The starting design was a helical minibinder of 68 residues, set against a GNAT acetyltransferase domain-containing protein from Chryseobacterium.

Target sequence: MTFDFQPHLFSDQIILKPLLPDHREELFQQAANPQVWELHPNKDRHERSSFDHFFDQALSSNAALVIIDASSGKVIGTTRFYDYNSIENHVAIGYTFLGKDYWGNGYNKAVKSLMFDYAFTNVDHVVLHIGQSNIRSYRAAEKLGARRVGEDTRSFNGEPPVTNLVYQINKAEWQASGDANSNQ

Starting binder sequence: DRERRARVLGEALLERFLRKYGDKDLDKQEEFFEEIYEEFKRRGLDKLYEPAKEYFREFLKAYLRRKK

Structure prediction before any mutation:
């Protein structure tokens, strides 16, 4: 496998690096606010047991990243690569949240920009699965140049199925957006 | 604020170095930092390069001491 799912990536605003067991408690402090999850299908992820299950799954994926605020050094969220396909040349980005204090001010854009720049050195397309009620997230994806291409309904941990909007952005679309750091 | 940013970057740089090279290829530091310099320049982090490199060295020394 040639795609490294847990790179160390740096920008002015944030650092992305491998999620490690020691990040659990600091990440939970960001997750414990129920407002973070209001538009998310899993509204109980602010609770300890639900969060710990999410965190354990993130660790076992070997593909989760922790989001570090570059100015403070604080753990402010997490994100993950998944559904990598080297034949179809695509990867999905998701399982992303930022602590409530980090909504706005360009943090989501910084995270996605680093991940898109990195992903497009290896794949042609990035896929995003966004909850159909999460207007903040899919508007943000549209601003980054992603296009809605369909819907995907799946069950998670025995829970009722959740329908996600499927967004896609290709390398050319990202480079044309004016947000790409395209030194490839 | 600048000092804290440099410390955070230095720690992450050491983690990246050790993940790529381990602690057996310490002579790869010059090659590594040539790459990092170009990356920092592209990202507007050039003023943090030298202080982050200093923290990398401090943390590397601490890491090697713990392995003994």
């Amino acid at each position: 496998m040639t795609f490294d799912f847990q790179p160390h990536l740096f920008s002015d605003q944030i650092i992305l690096k491998p999620l490690l067991p020691d990040h659990r408690e600091e990440l939970f402090q960001q997750a414990a606010n129920p407002q973070v999850w209001e538009l998310h299908p899993n509204k109980d992820r602010h609770e300890r047991s639900s969060f710990d299950h999410f965190f354990d799954q993130a660790l076992s994926s070997n593909a989760a990243l922790v989001i570090i605020d570059a100015s403070s050094g604080k753990v402010i969220g997490t994100t993950r690569f998944y559904d990598y396909n080297s034949i179809e040349n695509h990867v999905a980005i998701g399982y992303t949240f930022l602590g409530k204090d980090y909504w706005g001010n360009g943090y989501n854009k910084a995270v996605k920009s680093l991940m898109f720049d990195y992903a497009f050195t290896n794949v042609d397309h990035v896929v995003l699965h966004i909850g159909q009620s999460n207007i903040r997230s899919y508007r943000a994806a549209e601003k980054l140049g992603a296009r809605r291409v369909g819907e995907d309904t799946r069950s998670f941990n025995g829970e009722p199925p959740v329908t996600n909007l499927v967004y896609q952005i290709n390398k050319a679309e990202w480079q044309a957006s004016g947000d790409a750091n395209s030194n490839q | 604020d600048r000092e804290r940013r440099a410390r955070v970057l230095g720690e992450a740089l050491l983690e990246r170095f050790l993940r790529k090279y381990g602690d057996k290829d310490l002579d790869k530091q010059e090659e590594f930092f040539e790459e990092i310099y170009e990356e920092f320049k592209r990202r507007g982090l050039d003023k943090l390069y030298e202080p982050a490199k200093e923290y990398f060295r401090e943390f590397l020394k601490a890491y090697l001491r713990r392995k003994k």

The binder laid its first helix across a patch of loops and strands formed mostly by the target's N-terminal segment. In the middle, binder L9, A12, L13 and F40 gathered around target F10, with L9 and A12 also reaching target I15, while binder L45 rested against target S11 and D12. Charged residues flanked this nonpolar center. Binder R5, E15, R19 and R43 formed salt bridges with target D12, K17, D4 and D117, respectively, and binder R16 hydrogen-bonded to the backbone of target H8.

All structures and outcomes here were computed rather than measured, with each effect judged by comparing predicted interfaces. Every round edited the parent, meaning the best design up to that point.

## Round 1: D1Y, E15Q, R16Y and E39P

The edits D1Y, E15Q, R16Y and E39P together ranked far lower than the parent. The variant could not be placed reliably on the target, so only the old contacts offered clues. Glutamine lacked the charge that E15 had paired with target K17, tyrosine replaced the arginine bonded to the target H8 backbone, and proline probably disturbed the binder's second helix. None could be singled out, and the parent stayed.

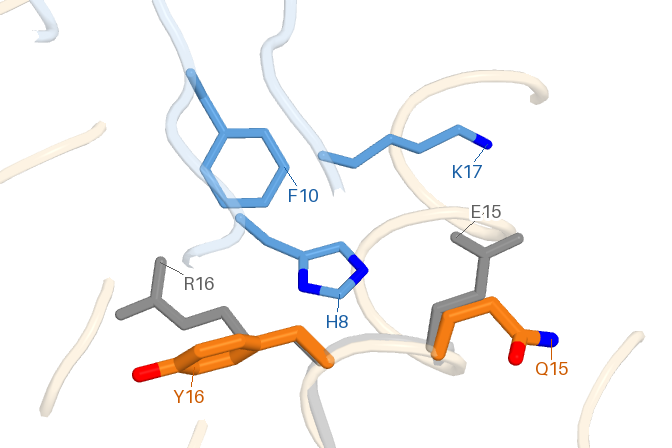
R16Y and E15Q near target H8, F10 and K17, with the variant laid onto the parent's pose, old side chains in gray, new ones in orange and target residues in blue. Dashes in these pictures mark polar contacts in a single prediction; the text counts only contacts that most of the models share.

## Round 2: R4T, R5K, R42Y and R43Q

With R4T, R5K, R42Y and R43Q, the design outperformed the parent in silico. On the first helix, T4 gave up the arginine's hydrogen bond to the target S71 backbone, while K5 preserved both the salt bridge and the backbone hydrogen bond to target D12. On the second, Y42 met target N181 and made a backbone hydrogen bond with Q184. Binder Q43 traded the salt bridge to target D117 for contact with F10 and S11 and a hydrogen bond to N183. Fuller coverage of target F10 may have helped, although the edits were not tested separately. All four were carried forward.

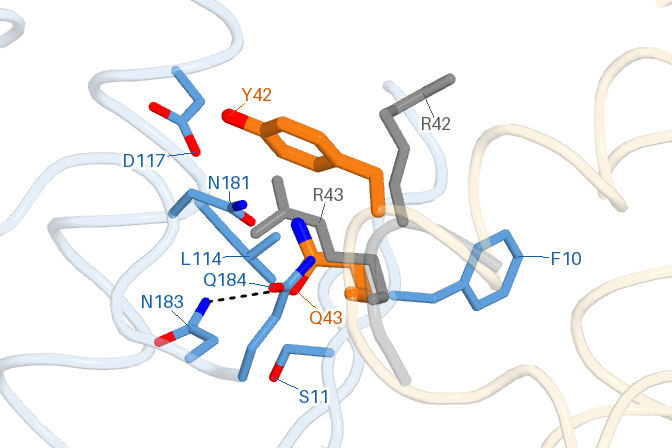
R43Q and R42Y with target F10, S11, L114, D117, N181, N183 and Q184.

## Round 3: G44R

G44R underperformed the parent in silico. The glycine, in the loop between the binder's second and third helices, had made no lasting target contact. Arginine reached target N183 and Q184, and the first helix picked up some contacts, but binder F40 lost target F10 and Q43 lost S11. Contacts at the target's tail seemed a poor exchange for central ones, and the turn may also have relied on glycine's flexibility. G44 was retained.

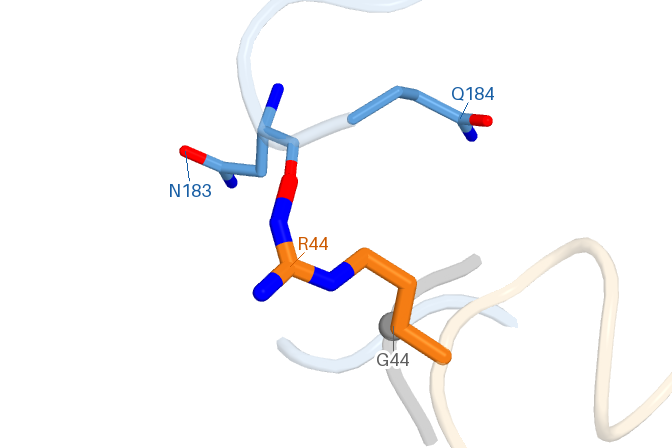
G44R beside target N183 and Q184.

## Round 4: L45I

L45I ranked about level with the parent. At the start of the binder's third helix, isoleucine covered target F10, S11 and D12 just as leucine had, though binder Q43 slipped away from F10. The site apparently accepted either branching pattern in a nonpolar side chain of this size. With nothing gained, leucine stayed.

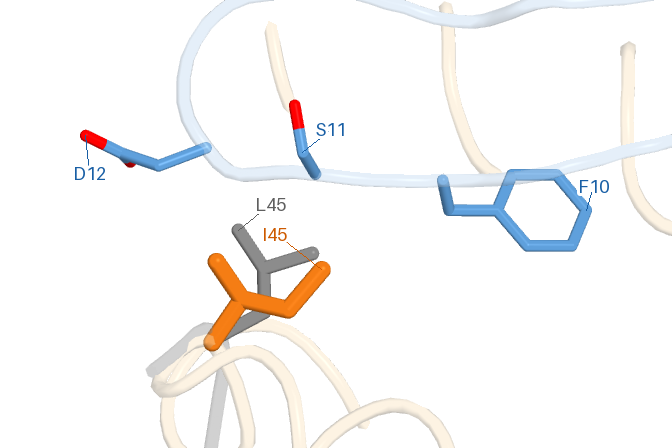
L45I against target F10, S11 and D12.

## Round 5: L45K

L45K, at the same position, ranked far lower, and the prediction gave no dependable binding arrangement. Lysine might have seemed a reasonable partner for target D12, but the leucine it replaced also lay against the ring of target F10. Bringing a charge to that nonpolar contact was probably costly, and the edit was dropped.

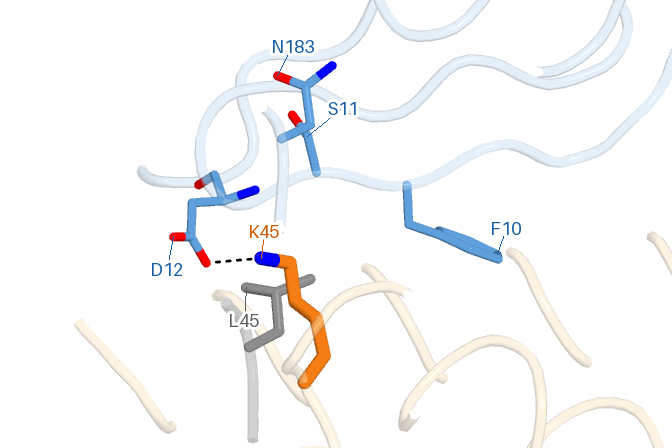
L45K with target F10, S11, D12 and N183.

## Round 6: E15T, R19K, K41H and L45F

Combining E15T, R19K, K41H and L45F gave a design that underperformed by a wide margin in silico. Its position on the target was uncertain. Threonine could not reproduce E15's salt bridge to target K17, lysine may not have matched R19's hold on both target D4 and the Q6 backbone, and phenylalanine may have crowded the L45 site. Binder K41 had no stable target contact to lose. The causes could not be separated, and nothing was kept.

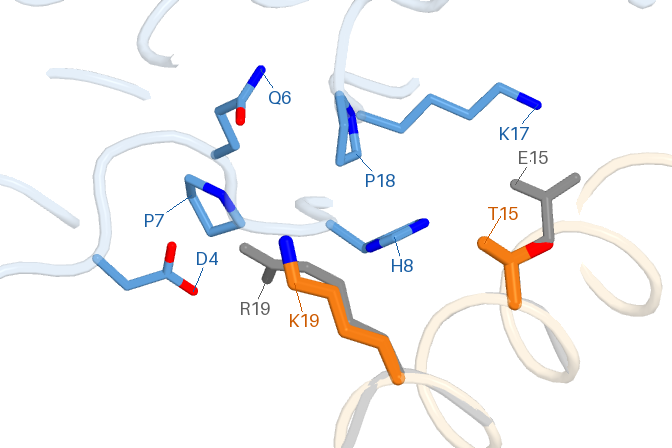
R19K and E15T near target D4, Q6, P7, H8, K17 and P18, with the variant overlaid on the parent's pose.

## Round 7: K5Y, L9V, R16K and L45N

The set K5Y, L9V, R16K and L45N ranked far below the parent. Binder Y5 hydrogen-bonded to the target S11 backbone but lost the salt bridge to D12. The shorter V9 still reached target I15 but no longer F10, K16 held target H8 but also let go of F10, and N45 only grazed target S11 and D12. Losing the charge pair while uncovering F10 could explain the fall, without showing which edits were responsible. The parent was unchanged.

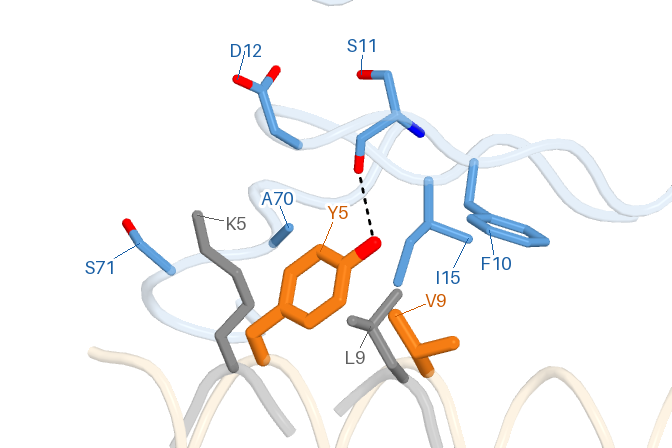
K5Y and L9V with target F10, S11, D12, I15, A70 and S71.

## Round 8: R16K

On its own, R16K ranked higher than the parent. Like arginine, the lysine hydrogen-bonded to the target H8 backbone and lay along H8 and F10, so the contacts did not explain the gain. Its slimmer tip may simply have fitted more easily. The result suggested that the trouble in round 7 had come from the other edits or their combination. K16 became part of the parent.

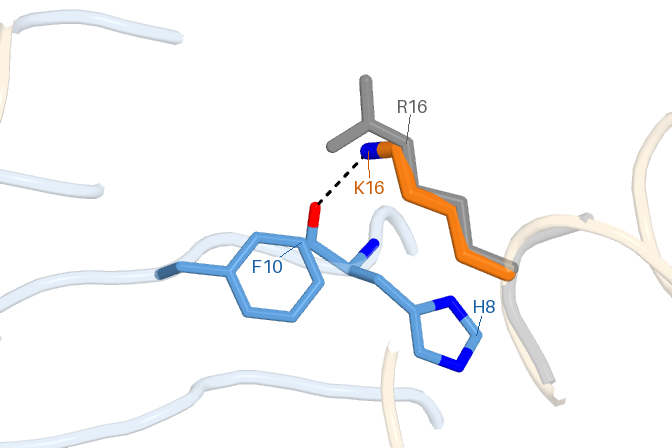
R16K alongside target H8 and F10.

## Round 9: Q43H

Q43H underperformed heavily in silico. Glutamine at the end of the binder's second helix had leaned on target F10 and S11, whereas histidine touched target L114 and hydrogen-bonded to N183. Binder E39 gained contact with F10, evidently without compensating. The rigid ring may have been unable to follow glutamine's path toward the central loop, and Q43 was kept.

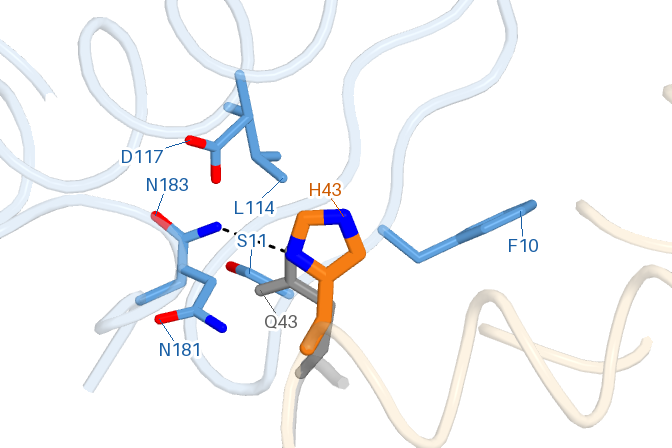
Q43H among target F10, S11, L114, D117, N181 and N183.

## Round 10: E15M

The single edit E15M ranked far lower, with no trustworthy placement of the binder. Glutamate had run along target H8 and ended in a salt bridge with K17. Methionine offered similar reach without the charge, which suggested that the ion pair was what mattered. Its loss may also have contributed in rounds 1 and 6. The parent kept E15.

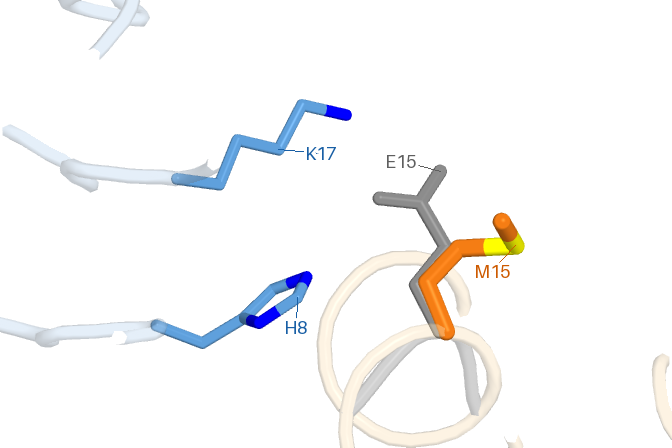
E15M near target H8 and K17, with the variant superposed on the parent's pose.

## Round 11: L13M

With L13M, the design ranked lower than the parent. Leucine on the binder's first helix had sat directly against target F10, while methionine only brushed it. Both are nonpolar, so the difference probably lay in shape, with the branched leucine meeting the ring better than a flexible, straight chain. The edit was not adopted.

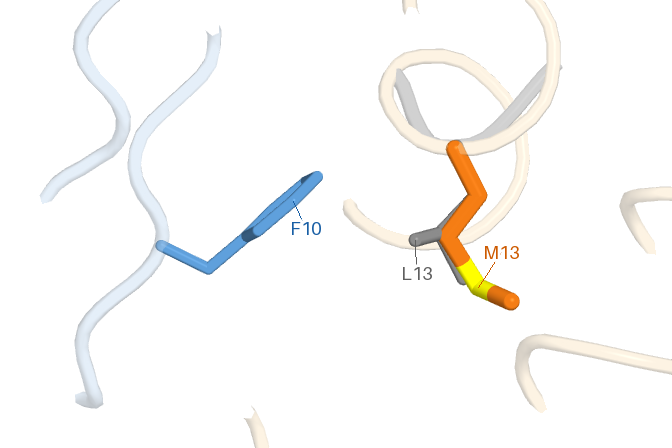
L13M next to target F10.

## Round 12: Y42H

Y42H left the ranking essentially unchanged. In this parent, the tyrosine made only glancing contact with target D117 and N181, and histidine was similarly distant from N183. Binder Q43 lost contact with target S11 at no clear cost. Position 42 therefore looked peripheral, despite its contacts in round 2, and tyrosine remained.

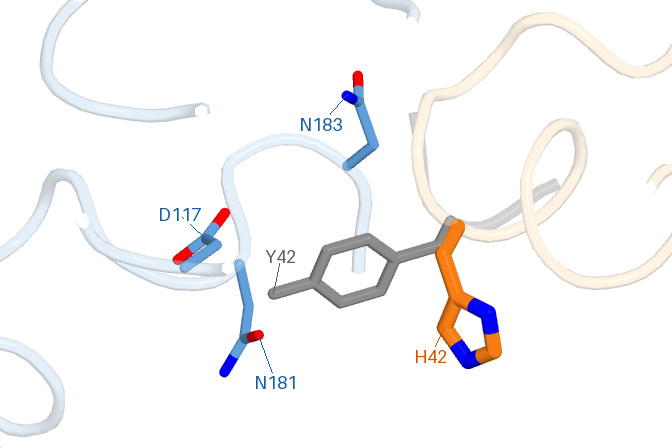
Y42H with target D117, N181 and N183.

## Round 13: D1E, A12I, K16M and F40I

Together, D1E, A12I, K16M and F40I underperformed the parent in silico. Binder E1 stayed at the fringe near target S71, and I40 still met target F10. The bulkier I12 left F10 and spread over target H8, I15 and K17, while M16 kept its nonpolar contacts but could not hydrogen-bond to the H8 backbone. Binder E15 and R19 gained hydrogen bonds to target H8, but V8 lost target G73 and L9 lost I15. Isoleucine at position 12 may have nudged the helix out of its seat, though no variant isolated it. All four edits were discarded.

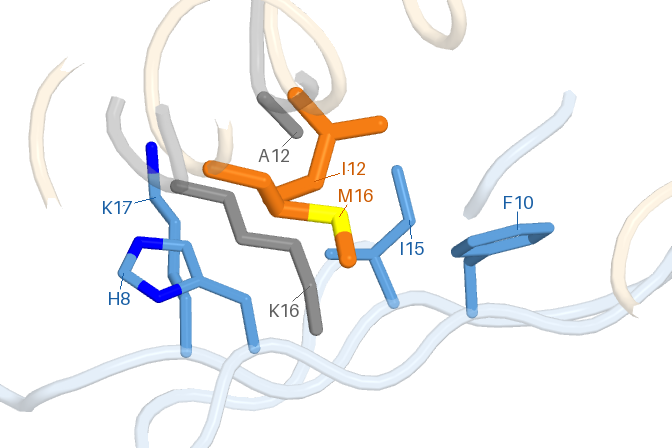
A12I and K16M with target H8, F10, I15 and K17.

## Round 14: L13R

L13R ranked far lower than the parent. No reliable complex emerged once a long, charged side chain replaced the leucine against target F10. Taken with the milder loss from methionine, this suggested that binder position 13 needed both nonpolar character and a close fit. Leucine was retained.

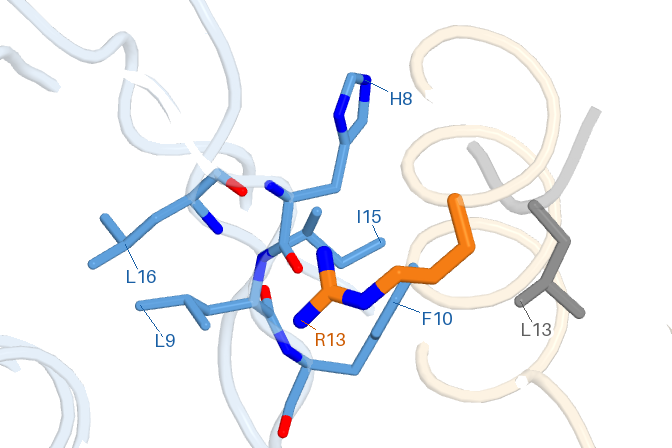
L13R near target H8, L9, F10, I15 and L16, with the variant laid onto the parent's pose.

## Round 15: K5Y

Tested alone, K5Y underperformed sharply in silico. Tyrosine lay against target D12, I15 and A70 and hydrogen-bonded to the S11 backbone, but lysine's salt bridge and backbone hydrogen bond to D12 were gone. Binder V8 also shifted from target G73 to I15. Extra nonpolar contact apparently could not replace the charge pair, and this edit could have accounted for much of the loss in round 7. K5 stayed.

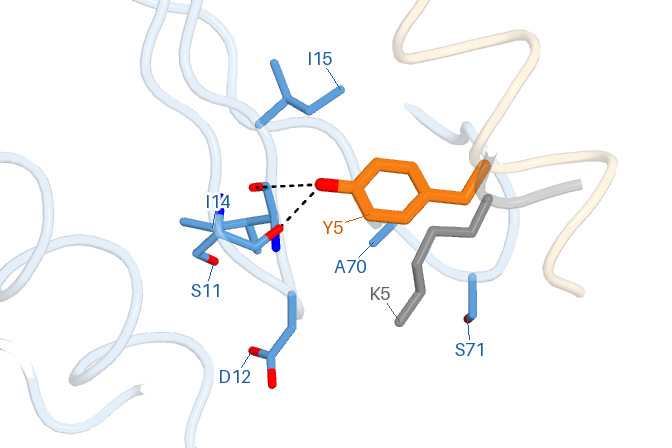
K5Y with target S11, D12, I14, I15, A70 and S71.

## Round 16: L9D, L13W, E15W and R19N

A variant carrying L9D, L13W, E15W and R19N ranked far below the parent, and its docking remained unresolved. Aspartate put a charge where leucine had covered target F10 and I15, and tryptophan added considerable bulk at binder position 13. The other two edits removed the charges that paired with target K17 and D4. Any of these could have hurt, and none was carried forward.

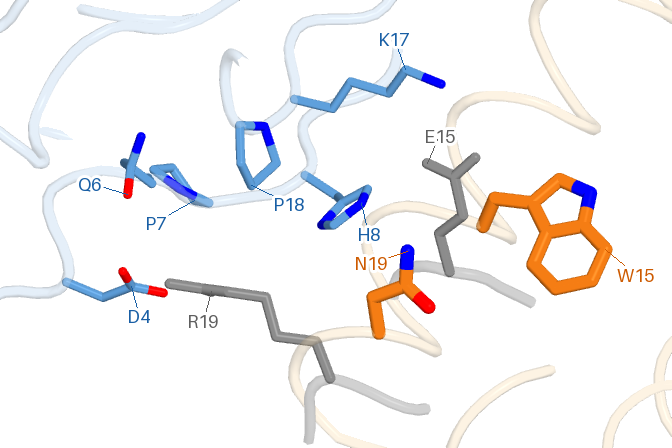
R19N and E15W near target D4, Q6, P7, H8, K17 and P18, with the variant overlaid on the parent's pose.

## Round 17: L9N, R19Y, F40Y and L45A

L9N, R19Y, F40Y and L45A jointly underperformed by a large margin in silico. The binder could not be positioned with confidence. Around target F10, asparagine and tyrosine brought polar groups to binder positions 9 and 40, and alanine removed most of the side chain at 45. Tyrosine at 19 could not form a salt bridge with target D4. The individual costs were unknown, and the parent stood.

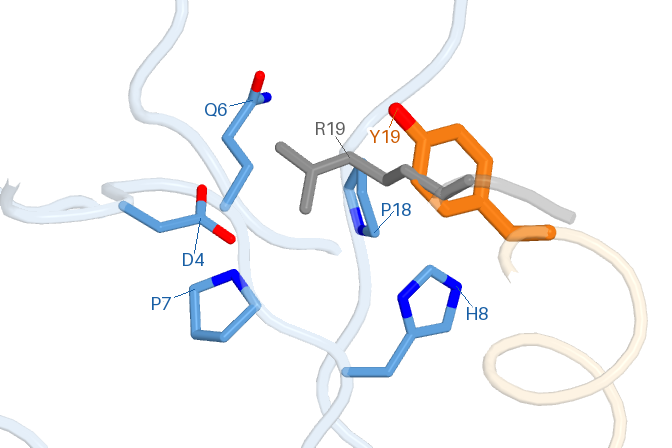
R19Y near target D4, Q6, P7, H8 and P18, with the variant superposed on the parent's pose.

## The resulting design

The best design came from round 8 and carried R4T, R5K, R16K, R42Y and R43Q. It ranked higher than the start, and its interface was confidently predicted.

Final binder sequence: DRETKARVLGEALLEKFLRKYGDKDLDKQEEFFEEIYEEFKYQGLDKLYEPAKEYFREFLKAYLRRKK

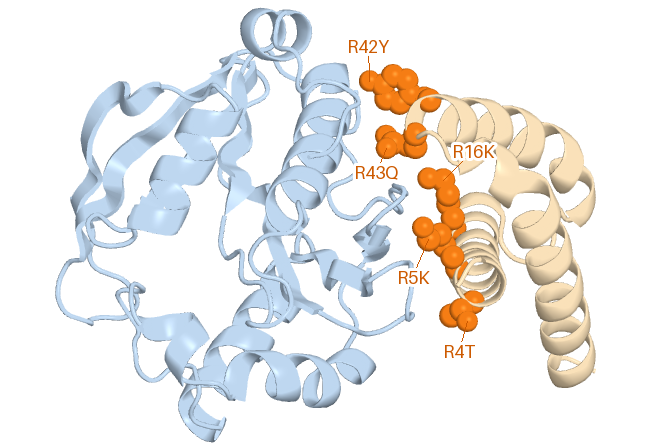
The whole final complex, with the target in pale blue, the binder in pale orange and the side chains that differ from the start as orange spheres.

## What this target wants

The predictions favored a close nonpolar fit around target F10 and I15, supplied by binder L9, A12, L13, F40 and L45. Leucine was preferred at position 13, and leucine or isoleucine served at 45. The case for L9, A12 and F40 rested on their contacts and on grouped edits, so it was less direct.

Around that center, the predictions favored a positive charge at binder position 5 for target D12, glutamate at 15 for target K17, and lysine at 16 for the target H8 backbone. Binder R19 paired with target D4 but was never edited alone. Glutamine at 43 and glycine at 44 suited the edge near target F10 and S11, while position 42 accepted tyrosine or histidine. The changes to avoid, by these predictions, were putting a charge in place of the leucines at 13 or 45, exchanging the salt bridges at 5 or 15 for nonpolar bulk, and reaching for the target's C-terminal tail at the expense of F10.